Designing a minibinder against a Sphingomonas YfiR family protein

Target, a YfiR family protein from Sphingomonas: MDALKCGLGLISALALCWAPAAGADTGVATAVKATYLVKFAQYVAWPPSTFANPSAPINLCIVGRDPFGSGIDQAAKGERVDRHPIVVRRMASIDRNSPCHIAFVAGAVAAKALPAVEGAPILTVTDLSETRLHGLMQFDLRGGHIGFQIDDVAARRAGLDISSRLLAIAFSLTSRPAQ

Starting binder, 94 residues: DDDEKELDKAVKELYKEFLKQLKPESLKFFSDSSLFYLAKEVFKSNPKYFKDYKNPDKKDEAKKEFIKKFKKVLKENGFDLGLDDDDDDKKKKK

A model of the two together, with the target as the first chain:
């Protein structure tokens, strides 16, 4: 029964297969992204119907692998928009019925998650360092600094109103008016 | 461990010093929790900050260098765009 204690070669090979960009990234770049995710709540308006009452939380969902760890919980602590506290939630998958206002979608699950919530009033955020797939927003690295791209046309179709102040600082608008 | 506790204490002191340098209107739009987390990660990004902060001869310069870097990180990543004194009040005045 001791053979299960020591699979050094096997464990090492498995770790190498899944390790790269999915590791625990704990740096200034990750902290900037966490800070932005919390800040986005100040710049986006959701349909009132997404809140059960005037004090219901703004749910910041992390879907799939969590690169932020407890840091994003610290970033969100005590944060609110009007009467809505910002609450971090973690989940393996998401659909249109998930109680999410902002959803950071990990690259590994983006192909399934993004279609599952298409058109729902959920601000989906991906990270171009992990995936080429686009949410309504995606983090982008330019010149060593973190910014983001926004698809404002798709956001409006989903019922979201993104403040012109946030649009003005985006690196780019990634979509054209819908066909 | 003991180094992590000392680091946390140092960041708390530096963050309080940073807050003293902000204009009052800027404090309306900065989250203490999210900025503190960001400040902690900036402080950790260069081990020299903590090393020099612990040296009494270098502590004052370490504080200035860290706060300068932290302000630069904020500005370069768009975190200083939340407020302009001129926006709502002065536009309404016209």
């Amino acid at each position: 029964m001791d053979a299960l204690k020591c699979g050094l070669g096997l464990i090492s090979a498995l770790a190498l297969c899944w390790a790269p960009a999915a590791g625990a990234d704990t740096g200034v770049a990750t902290a900037v992204k966490a800070t932005y995710l919390v800040k986005f709540a100040q710049y986006v308006a959701w349909p009132p119907s997404t809140f059960a009452n005037p004090s219901a939380p703004i749910n910041l969902c992390i879907v799939g692998r969590d690169p932020f760890g407890s840091g994003i919980d610290q970033a969100a602590k005590g944060e609110r928009v009007d009467r809505h506290p910002i609450v971090v939630r973690r989940m393996a998958s998401i659909d249109r019925n998930s109680p999410c206002h902002i959803a950071f979608v990990a690259g590994a699950v983006a192909a399934k998650a993004l279609p599952a919530v298409e058109g729902a009033p959920i601000l989906t955020v991906t990270d171009l360092s992990e995936t080429r797939l686009h949410g309504l927003m995606q983090f982008d690295l330019r010149g060593g600094h973190i910014g983001f791209q926004i698809d404002d046309v798709a956001a409006r179709r989903a019922g979201l109103d993104i403040s012109s102040r946030l649009l003005a600082i985006a690196f780019s608008l990634t979509s054209r008016p819908a066909q | 461990d003991d180094d992590e506790k000392e680091l946390d204490k140092a960041v708390k002191e530096l963050y309080k010093e940073f807050l003293k340098q902000l204009k009052p209107e800027s404090l309306k739009f900065f989250s203490d929790s999210s900025l503190f987390y960001l400040a902690k990660e900036v402080f950790k990004s260069n081990p020299k900050y903590f090393k020099d902060y612990k040296n009494p001869d270098k502590k004052d310069e370490a504080k200035k260098e860290f706060i300068k870097k932290f302000k630069k990180v904020l500005k370069e990543n768009g975190f200083d765009l939340g407020l302009d004194d001129d926006d709502d009040d002065k536009k309404k005045k016209k």

The site centred on a target helix bearing Val28, Ala31, Val32, Thr35, Tyr36 and Lys39, flanked by target Gly71 to Glu79, His145, Ile146 and Ile169. The starting binder covered this largely nonpolar surface with helices 3, 5 and 6. All structures and outcomes described here were computed, not measured.

Each mutant was made from, and compared with, the best binder so far, called the parent sequence. Residues belong to the binder unless identified as the target's.

1. Ser33Asp + Gly82Leu. Loop residue Ser33 touched target Ala75 and hydrogen-bonded to the backbone of target Lys77; Gly82, in helix 6, had no regular partner. The mutant ranked higher and became the parent sequence. Asp33 lost the loop contacts, while Leu82 lay against target Tyr36, Tyr43 and Ile169. Covering this hydrophobic patch may have outweighed the loss, although neither mutation was tested alone.

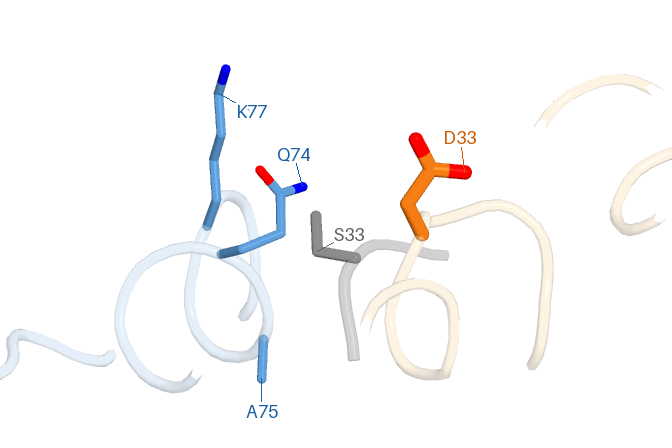
Ser33Asp, with the old side chain in gray, the new in orange, and target Gln74, Ala75 and Lys77 in blue. In every panel, a dashed line is a polar contact in that particular model; the text counts only contacts that most of the models share.

2. Phe79Asn. In helix 6, Phe79 rested on target Val32, Thr35 and Tyr36. The mutant was a far poorer predicted binder. Asn79 kept none of these contacts and the binder shifted, suggesting that a small polar amide could not replace the ring as an anchor.

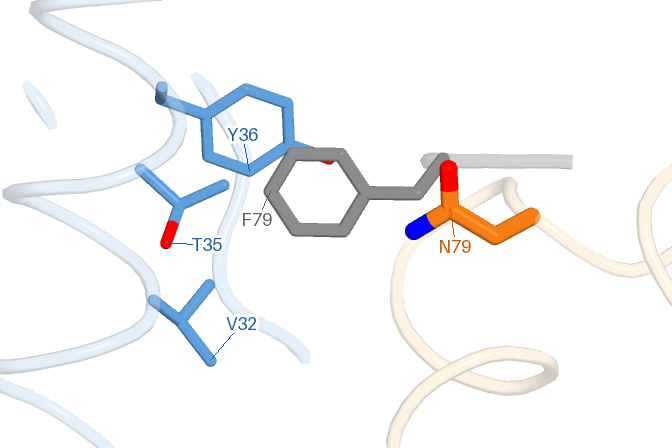
Phe79Asn beside target Val32, Thr35 and Tyr36.

3. Glu41Ala + Lys72Gln + Leu82Phe. Glu41, in helix 3, touched target Gly27, Val28 and Ala31; Lys72, in helix 5, was unengaged; Leu82 occupied its hydrophobic patch. The combination ranked lower. Ala41 reached only target Val28, and neither Gln72 nor Phe82 made lasting contact. The rigid ring perhaps fitted the patch badly, but its effect was not isolated.

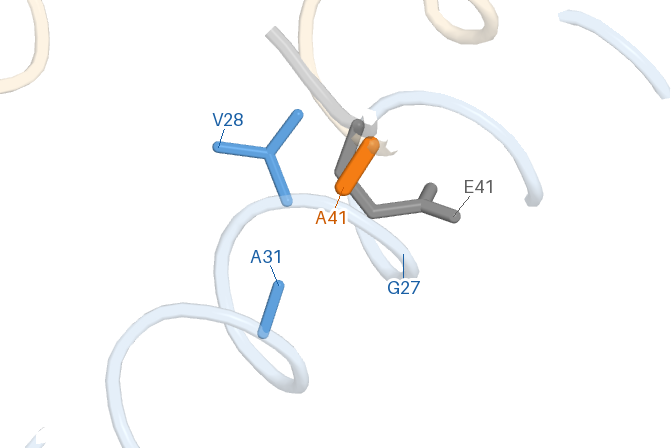
Glu41Ala beside target Gly27, Val28 and Ala31.

4. Lys48Asp. Lys48, in helix 4, had no consistent contact with the target. The charge reversal was predicted to boost binding and was kept. Asp48 was equally unengaged, and although Ser34 now touched target Glu79, the contacts did not clearly explain the gain.

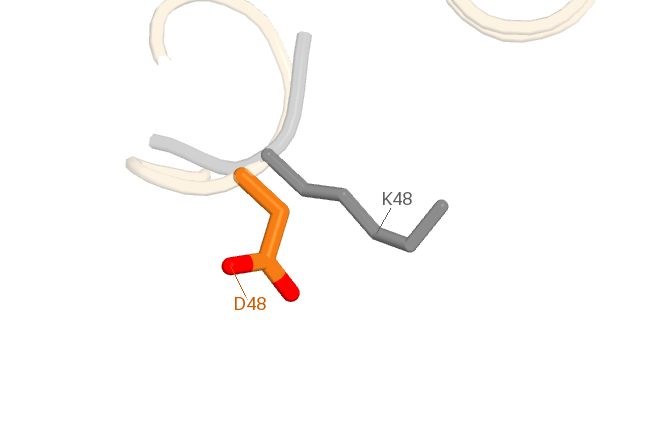
Lys48Asp, with no target residue near enough to draw.

5. Tyr37Val + Lys69Arg. Tyr37, in helix 3, covered target Ala31, Ala34 and Gly71; Lys69, in helix 5, had no partner on the target. This mutant ranked lower. Val37 met target Gly71, Gln74 and Ala75, while Arg69 stayed free. Valine was possibly too short to span the two target helices as the ring had.

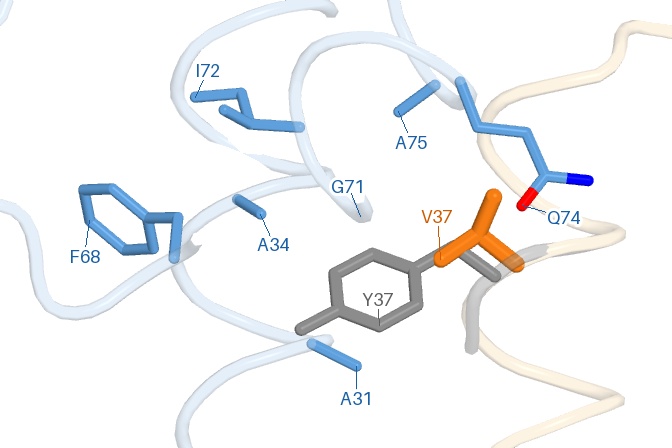
Tyr37Val amid target residues including Ala31, Ala34, Gly71, Gln74 and Ala75.

6. Glu76Asn + Leu82Asp + Asp88Gln. Glu76, in helix 5, touched target His145, and Leu82 touched target Tyr43 and Ile169; Asp88, in helix 7, was unengaged. The result was a poorer predicted binder. Asn76 retained its contact and Gln88 gained none, but Asp82 left the patch and Ser34 lost a hydrogen bond to target Lys39. A carboxylate probably suited the patch poorly, though the other mutations may have contributed.

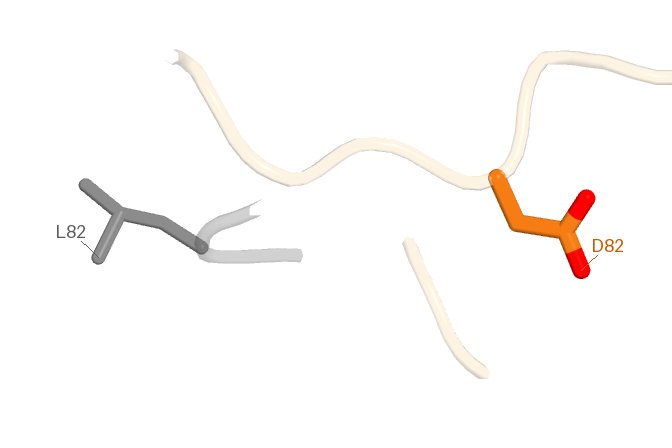
Leu82Asp, with the old binder overlaid on the new pose and no target residue near enough to draw.

7. Glu76Asp. Glu76 lay against target His145. Shortening it left the ranking essentially unchanged, and the parent sequence was retained. Asp76 touched the same histidine, so the extra methylene group appeared dispensable.

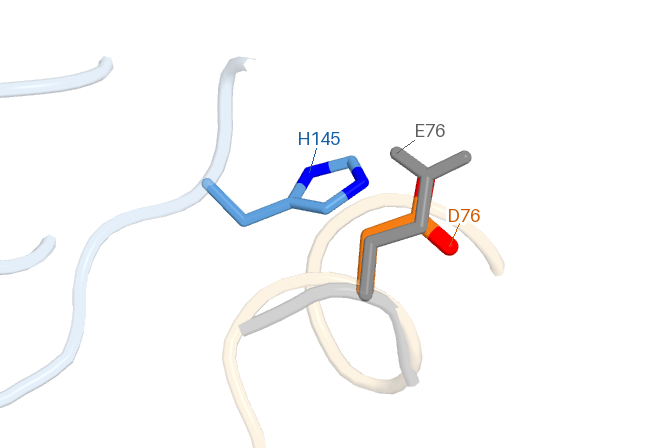
Glu76Asp beside target His145.

8. Ser34Thr + Phe36Lys. In helix 3, Ser34 hydrogen-bonded to target Lys39 and touched target Glu79, while Phe36 leaned on target Gln74. The pair was predicted to diminish binding greatly. Thr34 met target Thr35 and hydrogen-bonded to target Glu79 and the backbone of target Ala75; Lys36 only grazed target Gln74. These and other new contacts apparently could not offset losing the ring, the bond to target Lys39, or both.

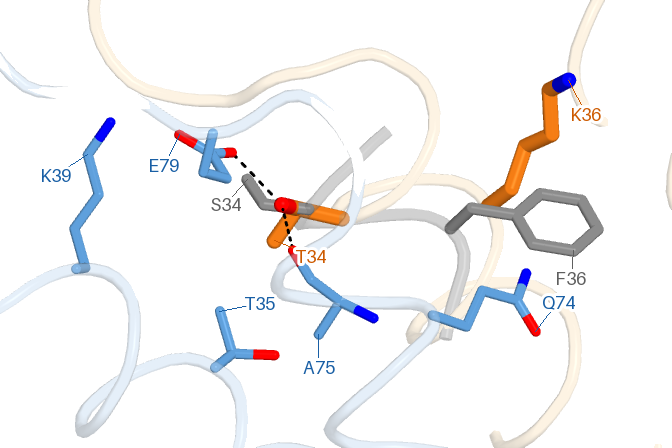
Ser34Thr + Phe36Lys with target Thr35, Lys39, Gln74, Ala75 and Glu79.

9. Leu82Met. Leu82 sat against target Tyr43 and Ile169. With methionine there, the design ranked lower. Met82 merely brushed target Lys39, which suggested that the patch needed leucine's branched shape as well as its hydrophobicity.

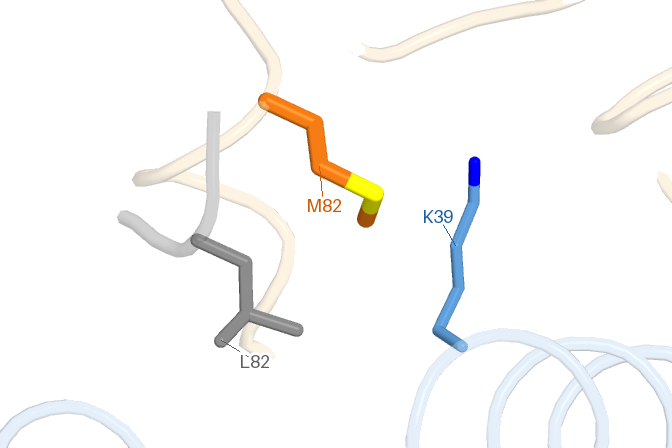
Leu82Met near target Lys39, with the old binder overlaid on the new pose.

10. Val73Met. Val73, in helix 5, made only glancing contact with target Val28. The mutant ranked far lower. Met73 engaged that valine more fully and Phe29, Phe30 and Ser31 gained contacts, but Ser34 parted from target Lys39 and Glu79, and Phe36 from target Gln74. The longer side chain may have nudged helix 3 out of place.

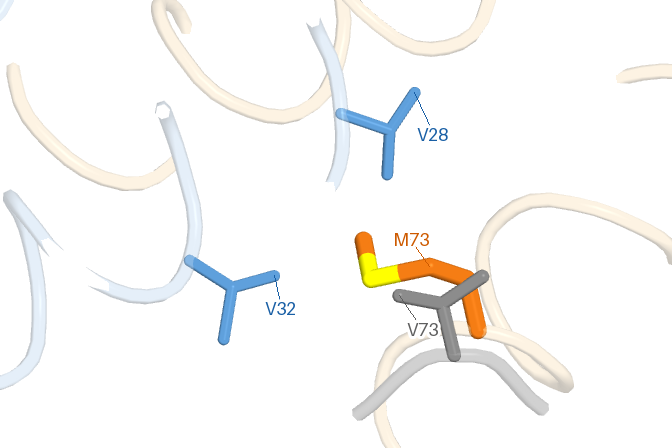
Val73Met beside target Val28 and Val32.

11. Leu82Lys. The parent sequence's leucine bridged target Tyr43 and Ile169. Lysine gave a poorer predicted binder. Lys82 found no stable partner, plausibly because its charged tip favored water over the hydrophobic patch.

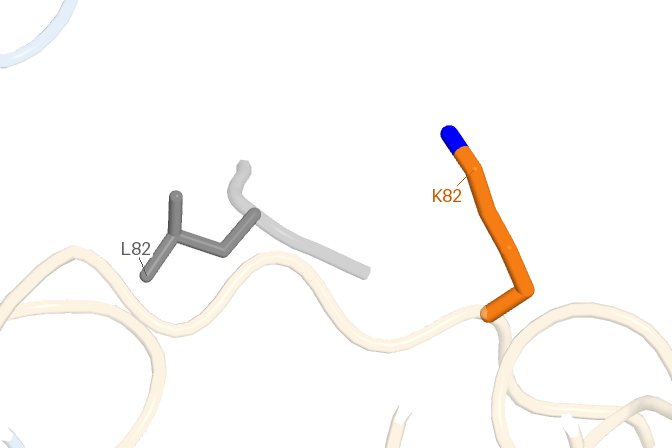
Leu82Lys, with the old binder overlaid on the new pose and no target residue within drawing range.

12. Ser34Gly + Leu81Lys. Ser34 engaged target Lys39 and Glu79, and Leu81, in helix 6, touched target Ile169. The mutant ranked higher, and both mutations were carried forward. Gly34 only skimmed target Thr35, Ala75 and Glu79. Lys81 still touched target Ile169 and added a hydrogen bond from its backbone to target Arg165, a possible source of the gain, though the pair left this unresolved.

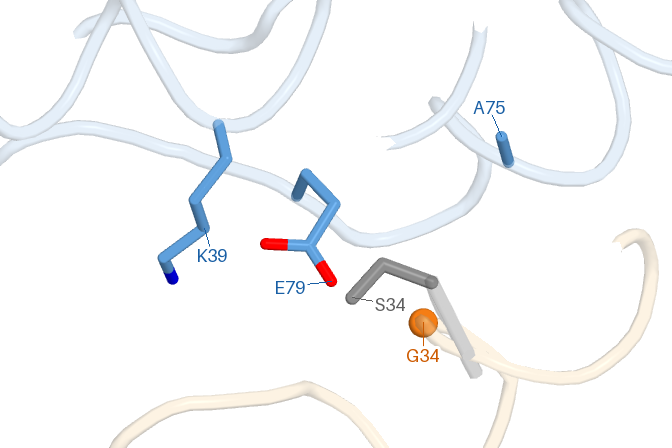
Ser34Gly beside target Lys39, Ala75 and Glu79.

13. Ala62Val + Glu76Asp + Asp85Leu. Ala62, in helix 5, was unengaged, Glu76 touched target His145, and loop residue Asp85 grazed target Arg165. This better predicted binder became the parent sequence. Asp76 kept its contact, neither Val62 nor Leu85 held the target, and the Leu82 backbone gained a hydrogen bond to target Tyr43. Since Glu76Asp alone had been neutral, the other mutations may have helped indirectly.

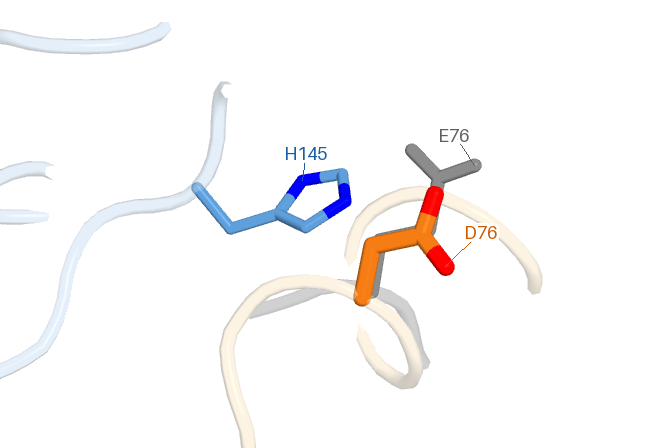
Glu76Asp next to target His145.

14. Glu41Asp. Glu41 stretched across target Gly27, Val28 and Ala31. The mutation was predicted to diminish binding sharply. Asp41 touched only target Ala31, although the Leu82 backbone gained a hydrogen bond to target Arg165. The shorter side chain may have held its charge too near nonpolar surface, or destabilized helix 3, since aspartate forms helices poorly.

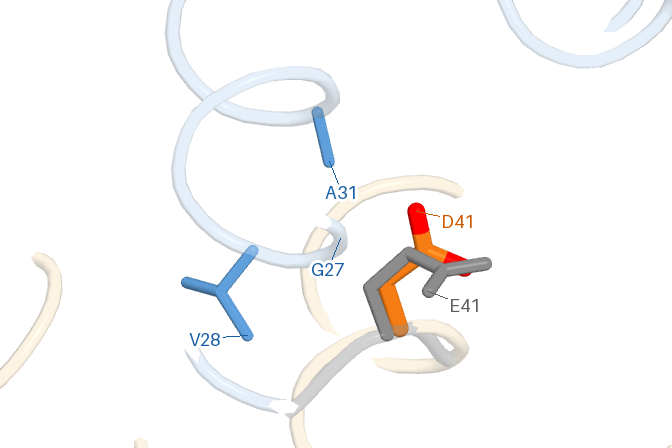
Glu41Asp beside target Gly27, Val28 and Ala31.

15. Gly34Ser. Gly34 lay just within reach of target Thr35, Ala75 and Glu79. The reversion ranked about equally and was not adopted. Ser34 recovered its hydrogen bond to target Lys39 and its contact with target Glu79. These therefore seemed to add little, pointing to Leu81Lys as the likelier benefit in mutant 12.

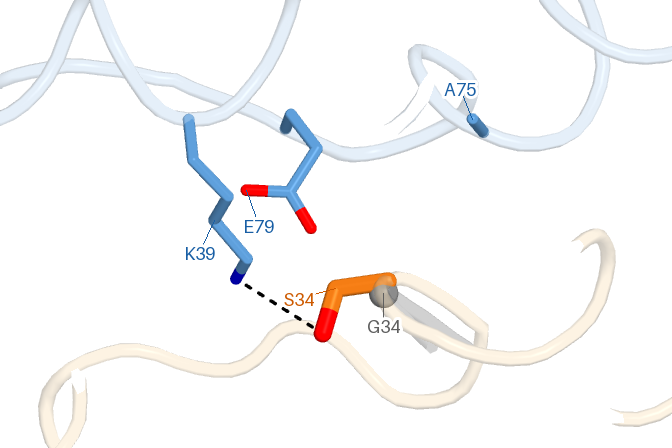
Gly34Ser beside target Lys39, Ala75 and Glu79.

16. Glu41Ala. Glu41 again began against target Gly27, Val28 and Ala31. Predicted binding was about the same, and the parent sequence stood. Ala41 touched only target Val28, and the backbones of Phe29 and Ser31 lost hydrogen bonds to target Lys39 and Glu79, respectively. Glutamate thus appeared dispensable, implying that aspartate had brought a penalty of its own.

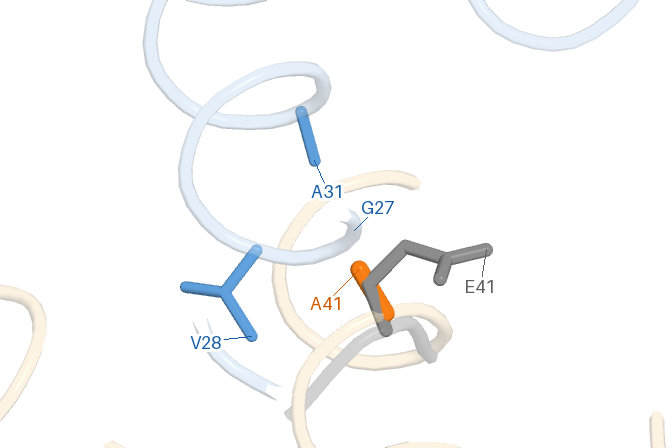
Glu41Ala with target Gly27, Val28 and Ala31.

17. Tyr37Val + Val42Ile. In helix 3, Tyr37 covered target Ala31, Ala34 and Gly71, and Val42 touched target Val28. The mutant ranked lower. Ile42 preserved its contact, while Val37 again met target Gly71, Gln74 and Ala75. Two setbacks sharing Tyr37Val suggested that the ring mattered, although it was never replaced alone.

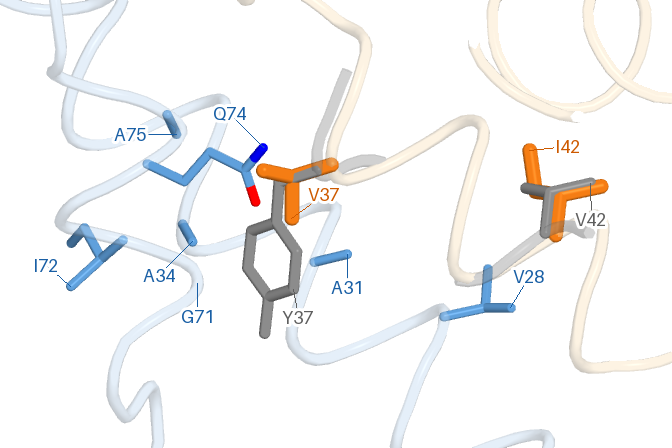
Tyr37Val + Val42Ile amid target residues including Val28, Ala31, Ala34, Gly71, Gln74 and Ala75.

The best design was mutant 13, which ranked far higher than the start and had a confidently predicted interface. It carried Ser33Asp + Ser34Gly + Lys48Asp + Ala62Val + Glu76Asp + Leu81Lys + Gly82Leu + Asp85Leu.

Final binder: DDDEKELDKAVKELYKEFLKQLKPESLKFFSDDGLFYLAKEVFKSNPDYFKDYKNPDKKDEVKKEFIKKFKKVLKDNGFDKLLDLDDDDKKKKK

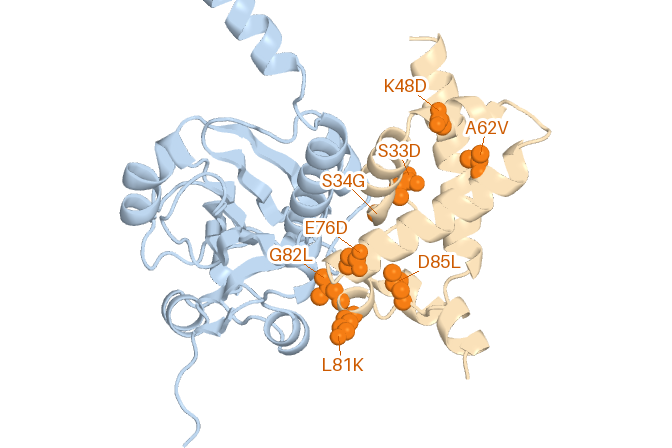
The final complex, with the target in pale blue, the binder in pale orange, and side chains that differ from the start as orange spheres.

The predictions favored a binder with well-fitted hydrophobic anchors: aromatic Phe79 on target Val32, Thr35 and Tyr36, and branched Leu82 on target Tyr36, Tyr43, Leu166 and Ile169. A large ring at position 37 probably suited the small target residues Ala31, Ala34 and Gly71. Leu38 and Val42 extended the nonpolar surface, and Asn77 hydrogen-bonded to target Tyr36 and Ile146, though none of these three was varied alone. At the edges, the predictions appeared to favor lysine at 81 and accepted glycine or serine at 34, glutamate or alanine at 41, and either acidic residue at 76. They argued strongly against asparagine at 79, aspartate at 41, methionine at 73 and Ser34Thr + Phe36Lys, and disfavored every mutant that replaced Leu82, even with another hydrophobic side chain.